# A nanobody against the lysis protein LysC

The starting design was a nanobody that laid all three of its CDR loops against LysC, an Rz1-like lysis system protein from Desulfovibrio. Every structure and outcome described here came from computation, and no affinity was measured. Numbering runs sequentially along each chain, without an antibody scheme.

Target sequence: TWKKGLRNAELCLVMSSMTAIFGCSHPAPQPAVITPPRVLLEPCAEPQNSGATLELLKAGDTEGAALAHVRYAIAVREAMALCNSRLSAIRLYYDGMEEVLRE

Starting nanobody: QVQLVESGGGLVQAGGSLKVSCAASGRTRRIFFTAWFRQAPGKEREFVSGIFPDDITTYADSVKGRFTISRDNTKNTVSLQMDSLKPEDTAVYYCAAVRLPGGDLSLPEEYSYWGQGTQVTVSS

Here is the predicted structure of the unmutated complex.
């Protein structure tokens, strides 16, 4: 969570002209930990193809095996696209942070 | 600043469907995450669903598979399609948005902008 404590600490120095050290005796604010939302940081999905294609090949069902592999390839492509979108969202998060900090 | 206005609430029978919408106006391009919260009488506001840039979505466990969040960038609108509604879904539904959230999106204090809410009532 963001905290306003850093700015409050700076204001303490401005206010302490008559109360030397005691005006700044308030506990220092705890620094904010700035991380993207955790859901963006989870490992990307790795679709599995173990079993299905091989089982069909062993049974001599080459058409079924080919269809199972196409479904796997589509799942992999979809997982990769989602993973790239997540990286894009993380980049946008840090771009927004840089903009706020430059203000 | 950003203003959020919810619409689409109403009364529906259990098992029915309802769509609520959140129209955003103002400096909306700075919004990073938009979410729906809901608050039943006597309970705390709870996270329902949210949407990131590039339409990455997340859902509370209690609504997964029943609710779908979506965004229309041409209308600056985020919508929540609620299917298979239960009486427990009865609540005021709030739209919320934030520019730079922390790590826990379920916390209402992470959000800078809030709508006034729309009532959803599910009768048994």
């Amino acid at each position: 969570t963001w905290k306003k404590g850093l700015r409050n600490a700076e204001l303490c120095l401005v206010m302490s002209s008559m109360t030397a050290i005691f005006g700044c005796s308030h506990p220092a604010p705890q620094p904010a930990v700035i991380t993207p939302p955790r859901v963006l940081l989870e490992p990307c999905a790795e679709p599995q193809n173990s079993g299905a294609t091989l089982e069909l090949l062993k049974a001599g069902d080459t058409e079924g095996a080919a269809l199972a592999h196409v479904r796997y390839a589509i799942a992999v492509r979809e997982a990769m696209a989602l993973c790239n979108s997540r990286l894009s969202a993380i980049r946008l998060y840090y771009d927004g942070m840089e903009e706020v900090l430059r203000e | 600043q950003v203003q959020l206005v919810e619409s689409g609430g109403g009364l529906v029978q259990a098992g029915g469907s309802l769509k609520v919408s959140c129209a955003a106006s103002g400096r909306t391009r700075r919004i990073f995450f938009t979410a729906w919260f809901r608050q039943a009488p006597g309970k705390e506001r709870e996270f329902v669903s949210g949407i990131f840039p590039d339409d990455i979505t997340t859902y509370a466990d209690s609504v997964k598979g029943r609710f779908t969040i979506s965004r229309d960038n041409t209308k600056n609108t985020v919508s929540l399609q609620m299917d298979s509604l239960k009486p427990e879904d009865t609540a005021v539904y709030y739209c919320a948005a934030v520019r730079l959230p922390g790590g826990d999106l379920s916390l209402p204090e992470e959000y800078s902008y809030w709508g006034q809410g729309t009532q959803v009532t599910v009768s048994s």

In CDR1, the binder's Phe32 lay among the target's Pro37, Leu40, Ala89, Leu92 and Tyr93, while Arg30 formed salt bridges with Glu99 and Glu103. CDR2 brought Phe52, Pro53, Asp54 and Ile56 against the target's stretches from Pro37 to Leu40 and from Ser85 to Leu92. From CDR3, Arg99, Leu100 and Pro101 met the region from Tyr93 to Glu103, and Leu105 touched Pro37.

Each round made one or two replacements in the working design, the best nanobody up to that point, and was judged against it.

## The hydrophobic contacts of CDR2 and CDR3

The first round changed the binder's Phe52 to Arg, and the variant was predicted to bind worse. The phenyl ring had rested against the target's Pro37, Val39 and Leu40. With arginine the complex could not be placed reliably, but those nonpolar neighbours would offer a charged group little in return for shedding its water.

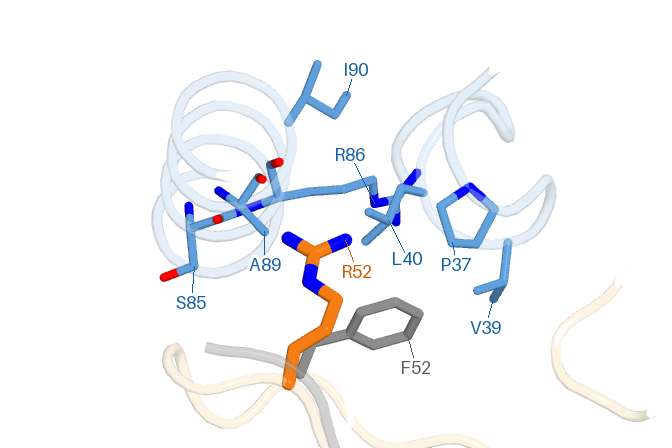
Phe52 to Arg, overlaid on the earlier pose near Pro37, Val39 and Leu40, with the old side chain gray, the new one orange and target residues blue. Throughout, dashed lines are the polar contacts of just the one model drawn; the text counts only contacts that most of the models share.

Next came Leu100 to Asn in CDR3, which was predicted to bind far worse. Leucine had nestled among the target's Tyr93, Met97 and Val100. The variant's position was uncertain, though a shorter, polar amide would presumably cover this greasy patch poorly.

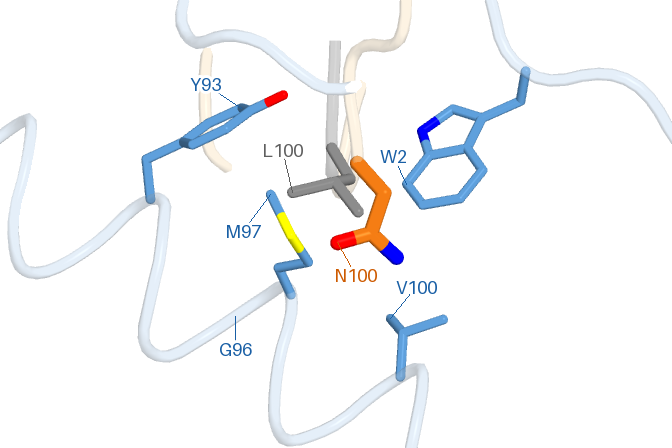
Leu100 to Asn, overlaid on the earlier pose beside the target's Tyr93, Met97 and Val100.

Changing Ile56 to Arg also gave far worse predicted binding. Isoleucine had leaned on the target's Leu40, Ser85 and Arg86. No dependable pose emerged, and one plausible reason is that the replacement swapped a compact hydrophobic group for a positive charge next to Arg86.

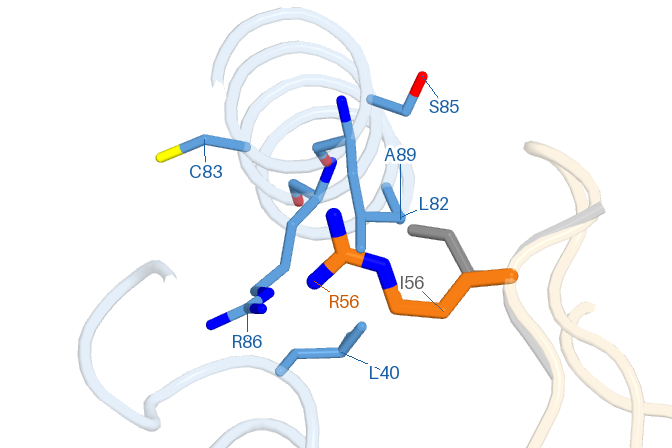
Ile56 to Arg, overlaid on the earlier pose near the target's Leu40, Ser85 and Arg86.

The following round combined Phe52 to Tyr with Leu100 to Asp, and the pair was predicted to bind far worse. It added a hydroxyl near the target's Val39 and Leu40 and a negative charge near Met97, leaving the arrangement unresolved. The earlier asparagine result made aspartate a suspect, but the two effects could not be separated.

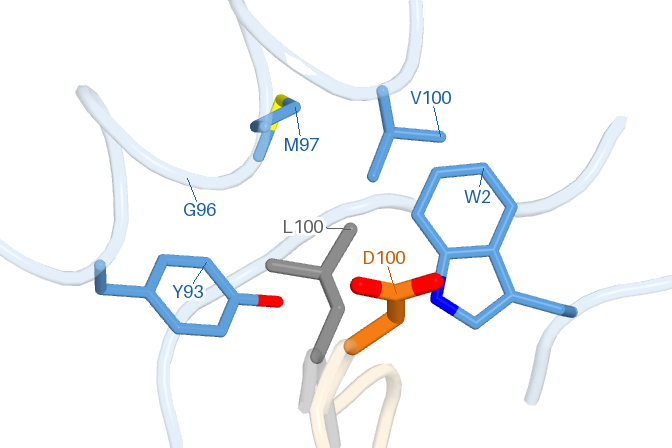
Leu100 to Asp, overlaid on the earlier pose among the target's Tyr93, Met97 and Val100.

## The acidic edge and the Pro37 patch

With Arg30 to Lys, the nanobody was predicted to bind about as well as before. Lysine kept the salt bridge to the target's Glu103 and gave up the contacts with Glu99, which suggested that this second link mattered little. The working design kept arginine.

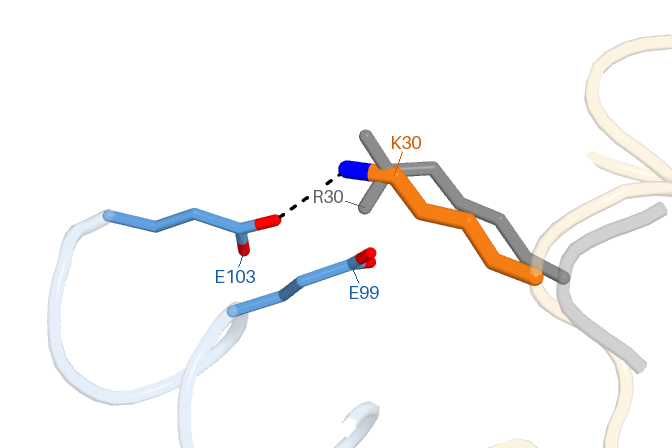
Arg30 to Lys beside the target's Glu99 and Glu103.

Phe52 to Gln produced a variant predicted to bind far worse. The ring that had covered the target's Pro37, Val39 and Leu40 was gone, and no trustworthy pose remained. Since glutamine is neutral, charge alone seemed unlikely to explain this position's sensitivity.

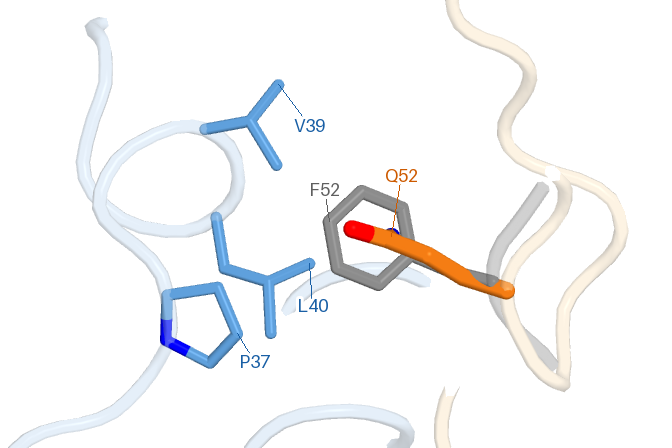
Phe52 to Gln near the target's Pro37, Val39 and Leu40.

## The base of CDR3 and the surface around Leu92

The next round changed the binder's Val98 to Ala, and predicted binding was better. Neither side chain touched the target consistently. Elsewhere, the binder's Leu100 gained contact with Gly96, while Arg30 lost its salt bridge to Glu99 and Pro101 stopped resting against Tyr93. A smaller residue may have let CDR3 settle differently, although the contacts did not explain the gain. Ala98 entered the working design.

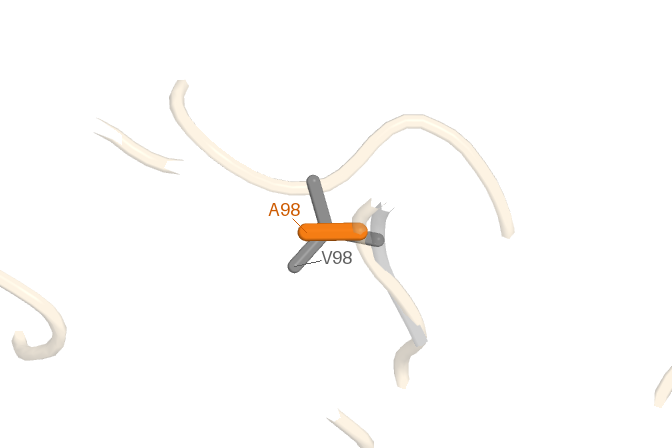
Val98 to Ala, with no target residue close enough to be drawn.

Phe32 to Trp and Pro53 to Ile were tried together, giving far worse predicted binding. Both original residues had touched the target's Leu92, with Phe32 also reaching Pro37 and Tyr93. The variant could not be positioned with any certainty. A larger ring might have crowded the site, or losing proline might have loosened CDR2, and this round could not tell which.

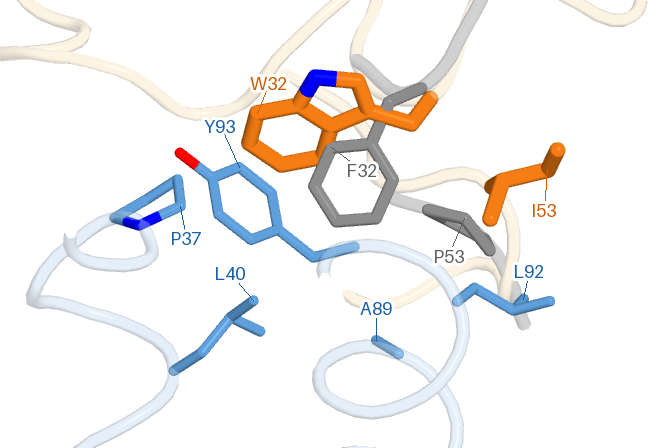
Phe32 to Trp and Pro53 to Ile, overlaid on the earlier pose near the target's Pro37, Leu92 and Tyr93.

## CDR2 and the edges of the interface

Ile56 to Leu was predicted to bind better and was carried forward. Leucine met the target's Ser85 and Arg86, just as isoleucine had. Nearby, the binder's Phe52 and Asp54 both came into contact with Ala89, while Phe32 let go of Leu40 and Leu100 of Gly96. Moving the side chain's branch one carbon outward may have seated CDR2 more snugly while preserving its hydrophobic bulk.

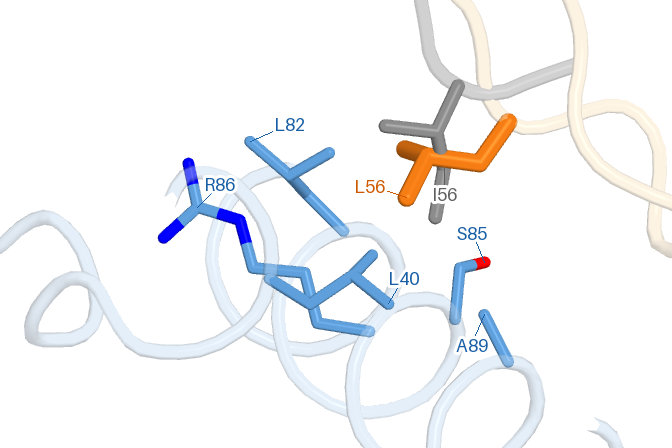
Ile56 to Leu near the target's Ser85, Arg86 and Ala89.

Then came Thr58 to Ala with Glu110 to Phe, a combination predicted to bind far worse. Thr58 had only grazed the target's Val39, and Glu110 had no lasting partner on the target. Those sparse contacts did not account for the drop, and the variant's placement was too uncertain to help.

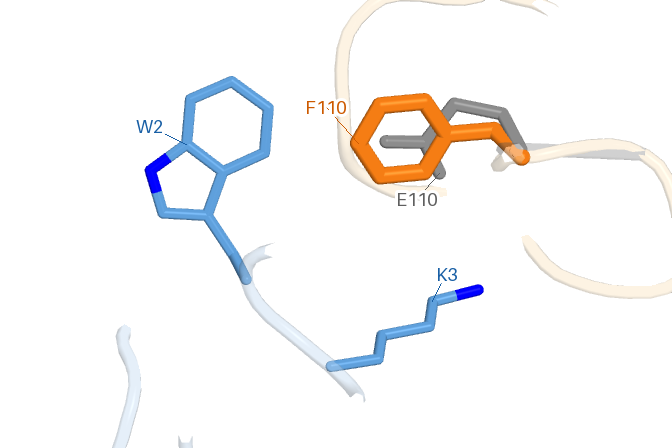
Glu110 to Phe, overlaid on the earlier pose near the target's Trp2 and Lys3.

When the binder's Arg99 was changed to Tyr, predicted binding became worse. Arginine had formed salt bridges with the target's Glu99 and Glu103. Tyrosine still lay against Val100 and hydrogen-bonded to Glu99, but being neutral it could not replace the charge pairing, the likely cause of the decline. The binder's Phe32 also lost contact with Pro37, and Asp54 with Ala89.

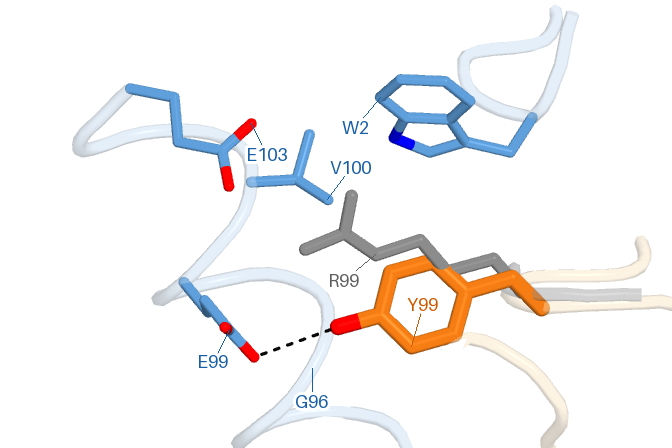
Arg99 to Tyr beside the target's Glu99, Val100 and Glu103.

The next round paired Asp54 to Asn with Asp104 to Glu, and the result was predicted to bind better. Aspartate at 54 had hydrogen-bonded to the target's Ser88. Asparagine bonded instead to Ser85, including its backbone, and lay against Ala89 and Leu92. An amide can donate hydrogen bonds and is easier to bury than a carboxylate, which may have helped. Glu104 just brushed the target's Arg38, where aspartate had made no regular contact. Both joined the working design, with their separate contributions unknown.

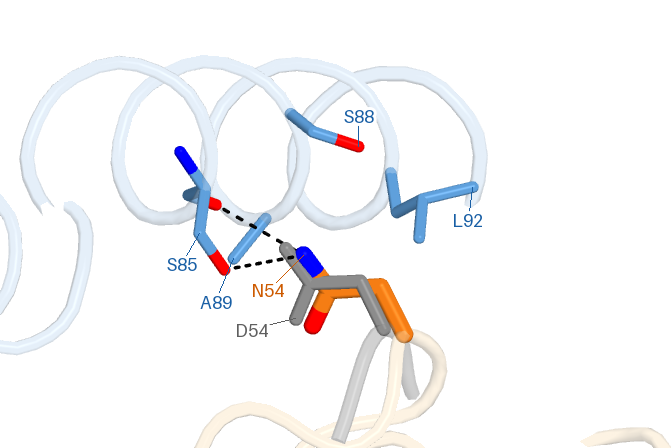
Asp54 to Asn near the target's Ser85, Ser88, Ala89 and Leu92.

Arg30 to Ala together with Phe52 to Gln was predicted to bind far worse. The pair removed the charge facing the target's Glu103 and the ring against Val39, Leu40 and Ala89, and the modelled pose became unreliable. Glutamine alone had already been very costly, so little could be concluded about Arg30.

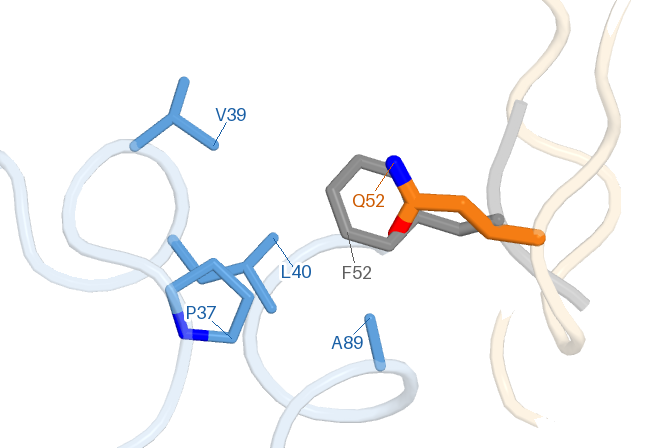
Phe52 to Gln beside the target's Val39, Leu40 and Ala89.

## From Thr35 to Leu40 on the target

Predicted binding was essentially unchanged by Gly102 to Ser in CDR3. Glycine had skimmed the target's Thr35 and Pro37. Serine hydrogen-bonded to the Thr35 backbone, and the binder's Glu104 formed a salt bridge with Arg38. Polar contacts at an interface's rim compete with water, which may be why they brought no net gain. Glycine stayed.

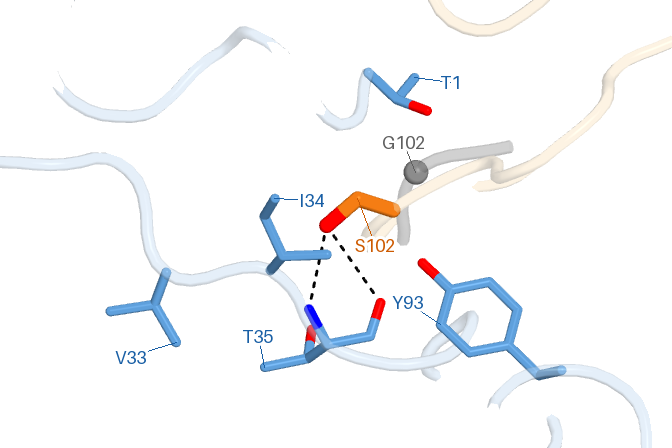
Gly102 to Ser near the target's Ile34 and Thr35.

For Phe52 to Leu, the prediction was far worse binding. Phenylalanine had spanned the target's Val39, Leu40 and Ala89, whereas leucine reached only Leu40. The binder's Phe32 regained Leu40, but Asn54 lost a hydrogen bond to Ser85 and its contact with Ala89. Hydrophobicity alone was apparently insufficient, and the ring's breadth may also have supported the rest of CDR2.

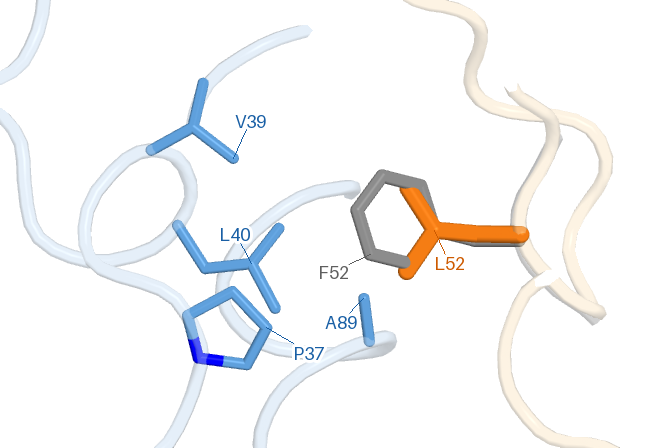
Phe52 to Leu among the target's Pro37, Val39, Leu40 and Ala89.

Pro53 to Ala was then combined with Gly102 to Ser, and the variant was predicted to bind about the same. Alanine made only glancing contact with the target's Leu92, while the Ser102 bond to Thr35 and the Glu104 bridge to Arg38 reappeared. Contact with Ala89 passed from the binder's Phe52 to Phe32. Since serine alone had been neutral, proline seemed dispensable, but neither replacement was kept.

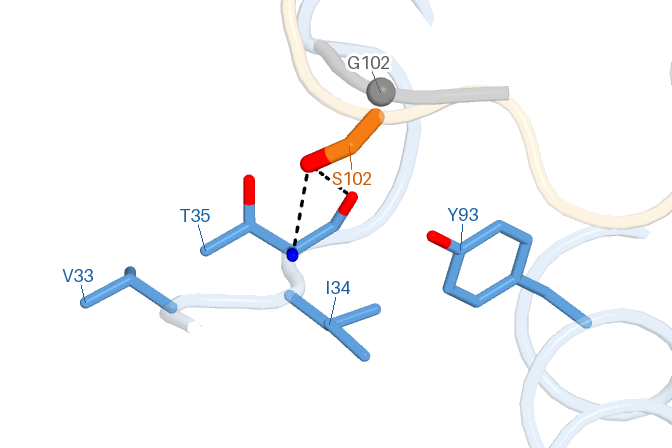
Gly102 to Ser beside the target's Ile34, Thr35 and Tyr93.

## The helix faces around Met97 and Arg86

The variant carrying Leu100 to Tyr was predicted to bind worse. Leucine had touched the target's Tyr93, Met97 and Val100, and tyrosine retained only Met97. Taken with the asparagine result, this suggested a patch that needs both nonpolar character and a suitable shape.

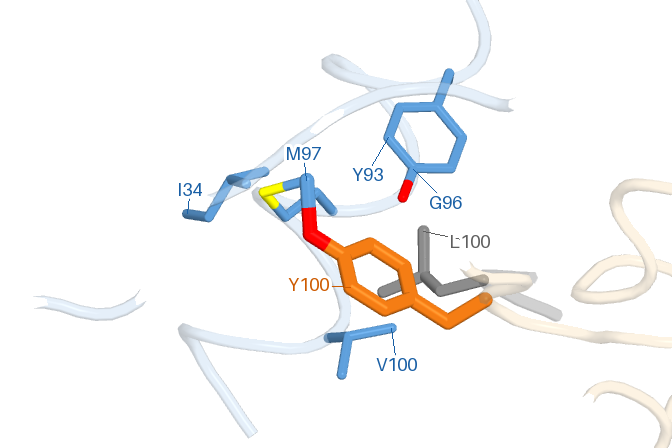
Leu100 to Tyr near the target's Tyr93, Met97 and Val100.

Leu56 to Gly left the nanobody predicted to bind far worse. It removed the side chain that had rested on the target's Ser85 and Arg86, and no convincing pose was found. Lost surface contact and a more flexible CDR2 were both plausible causes.

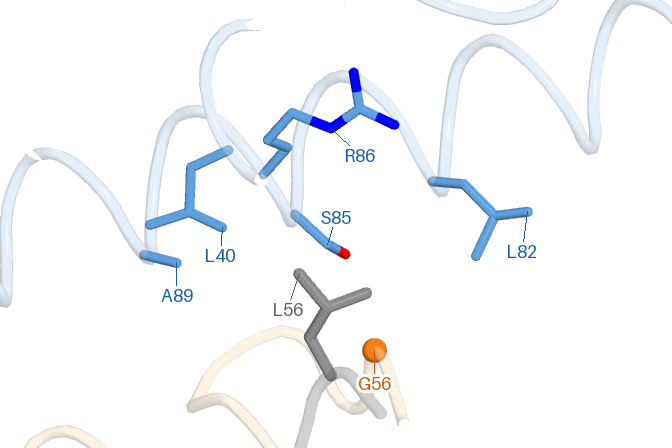
Leu56 to Gly near the target's Leu40, Ser85 and Arg86.

## What this target wants from a binder

The best design overall carried Asp54 to Asn, Ile56 to Leu, Val98 to Ala and Asp104 to Glu. It was predicted to bind far better than the starting nanobody, with moderate confidence in the modelled interface.

Final nanobody: QVQLVESGGGLVQAGGSLKVSCAASGRTRRIFFTAWFRQAPGKEREFVSGIFPNDLTTYADSVKGRFTISRDNTKNTVSLQMDSLKPEDTAVYYCAAARLPGGELSLPEEYSYWGQGTQVTVSS

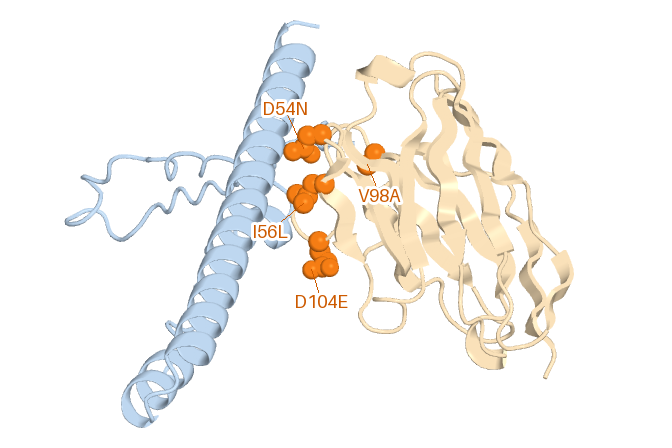
The whole final complex, with the target pale blue, the binder pale orange and the side chains that differ from the start as orange spheres.

The predictions favored closely fitted hydrophobic side chains on the binder: phenylalanine at 52 against the target's Val39, Leu40 and Ala89, leucine at 56 against Ser85 and Arg86, and leucine at 100 against Tyr93, Met97 and Val100. Phe32 also lay in this core, though it was never changed alone.

Around the core, they favored arginine at binder position 99, facing the target's Glu99 and Glu103, and accepted arginine or lysine at 30. Alanine was preferred to valine at 98, away from direct contact. Asn54, bonding to Ser85, and Glu104 were supported only as a pair, while extra polar contacts near Thr35 and Arg38 brought no predicted benefit.

The predictions argued against polar or charged side chains at binder positions 52, 56 and 100, against shrinking 52 or 56, and against tyrosine at 99 or 100. On this surface, the direct replacements that improved predicted binding were subtle ones that kept the hydrophobic anchors and adjusted the fit around them.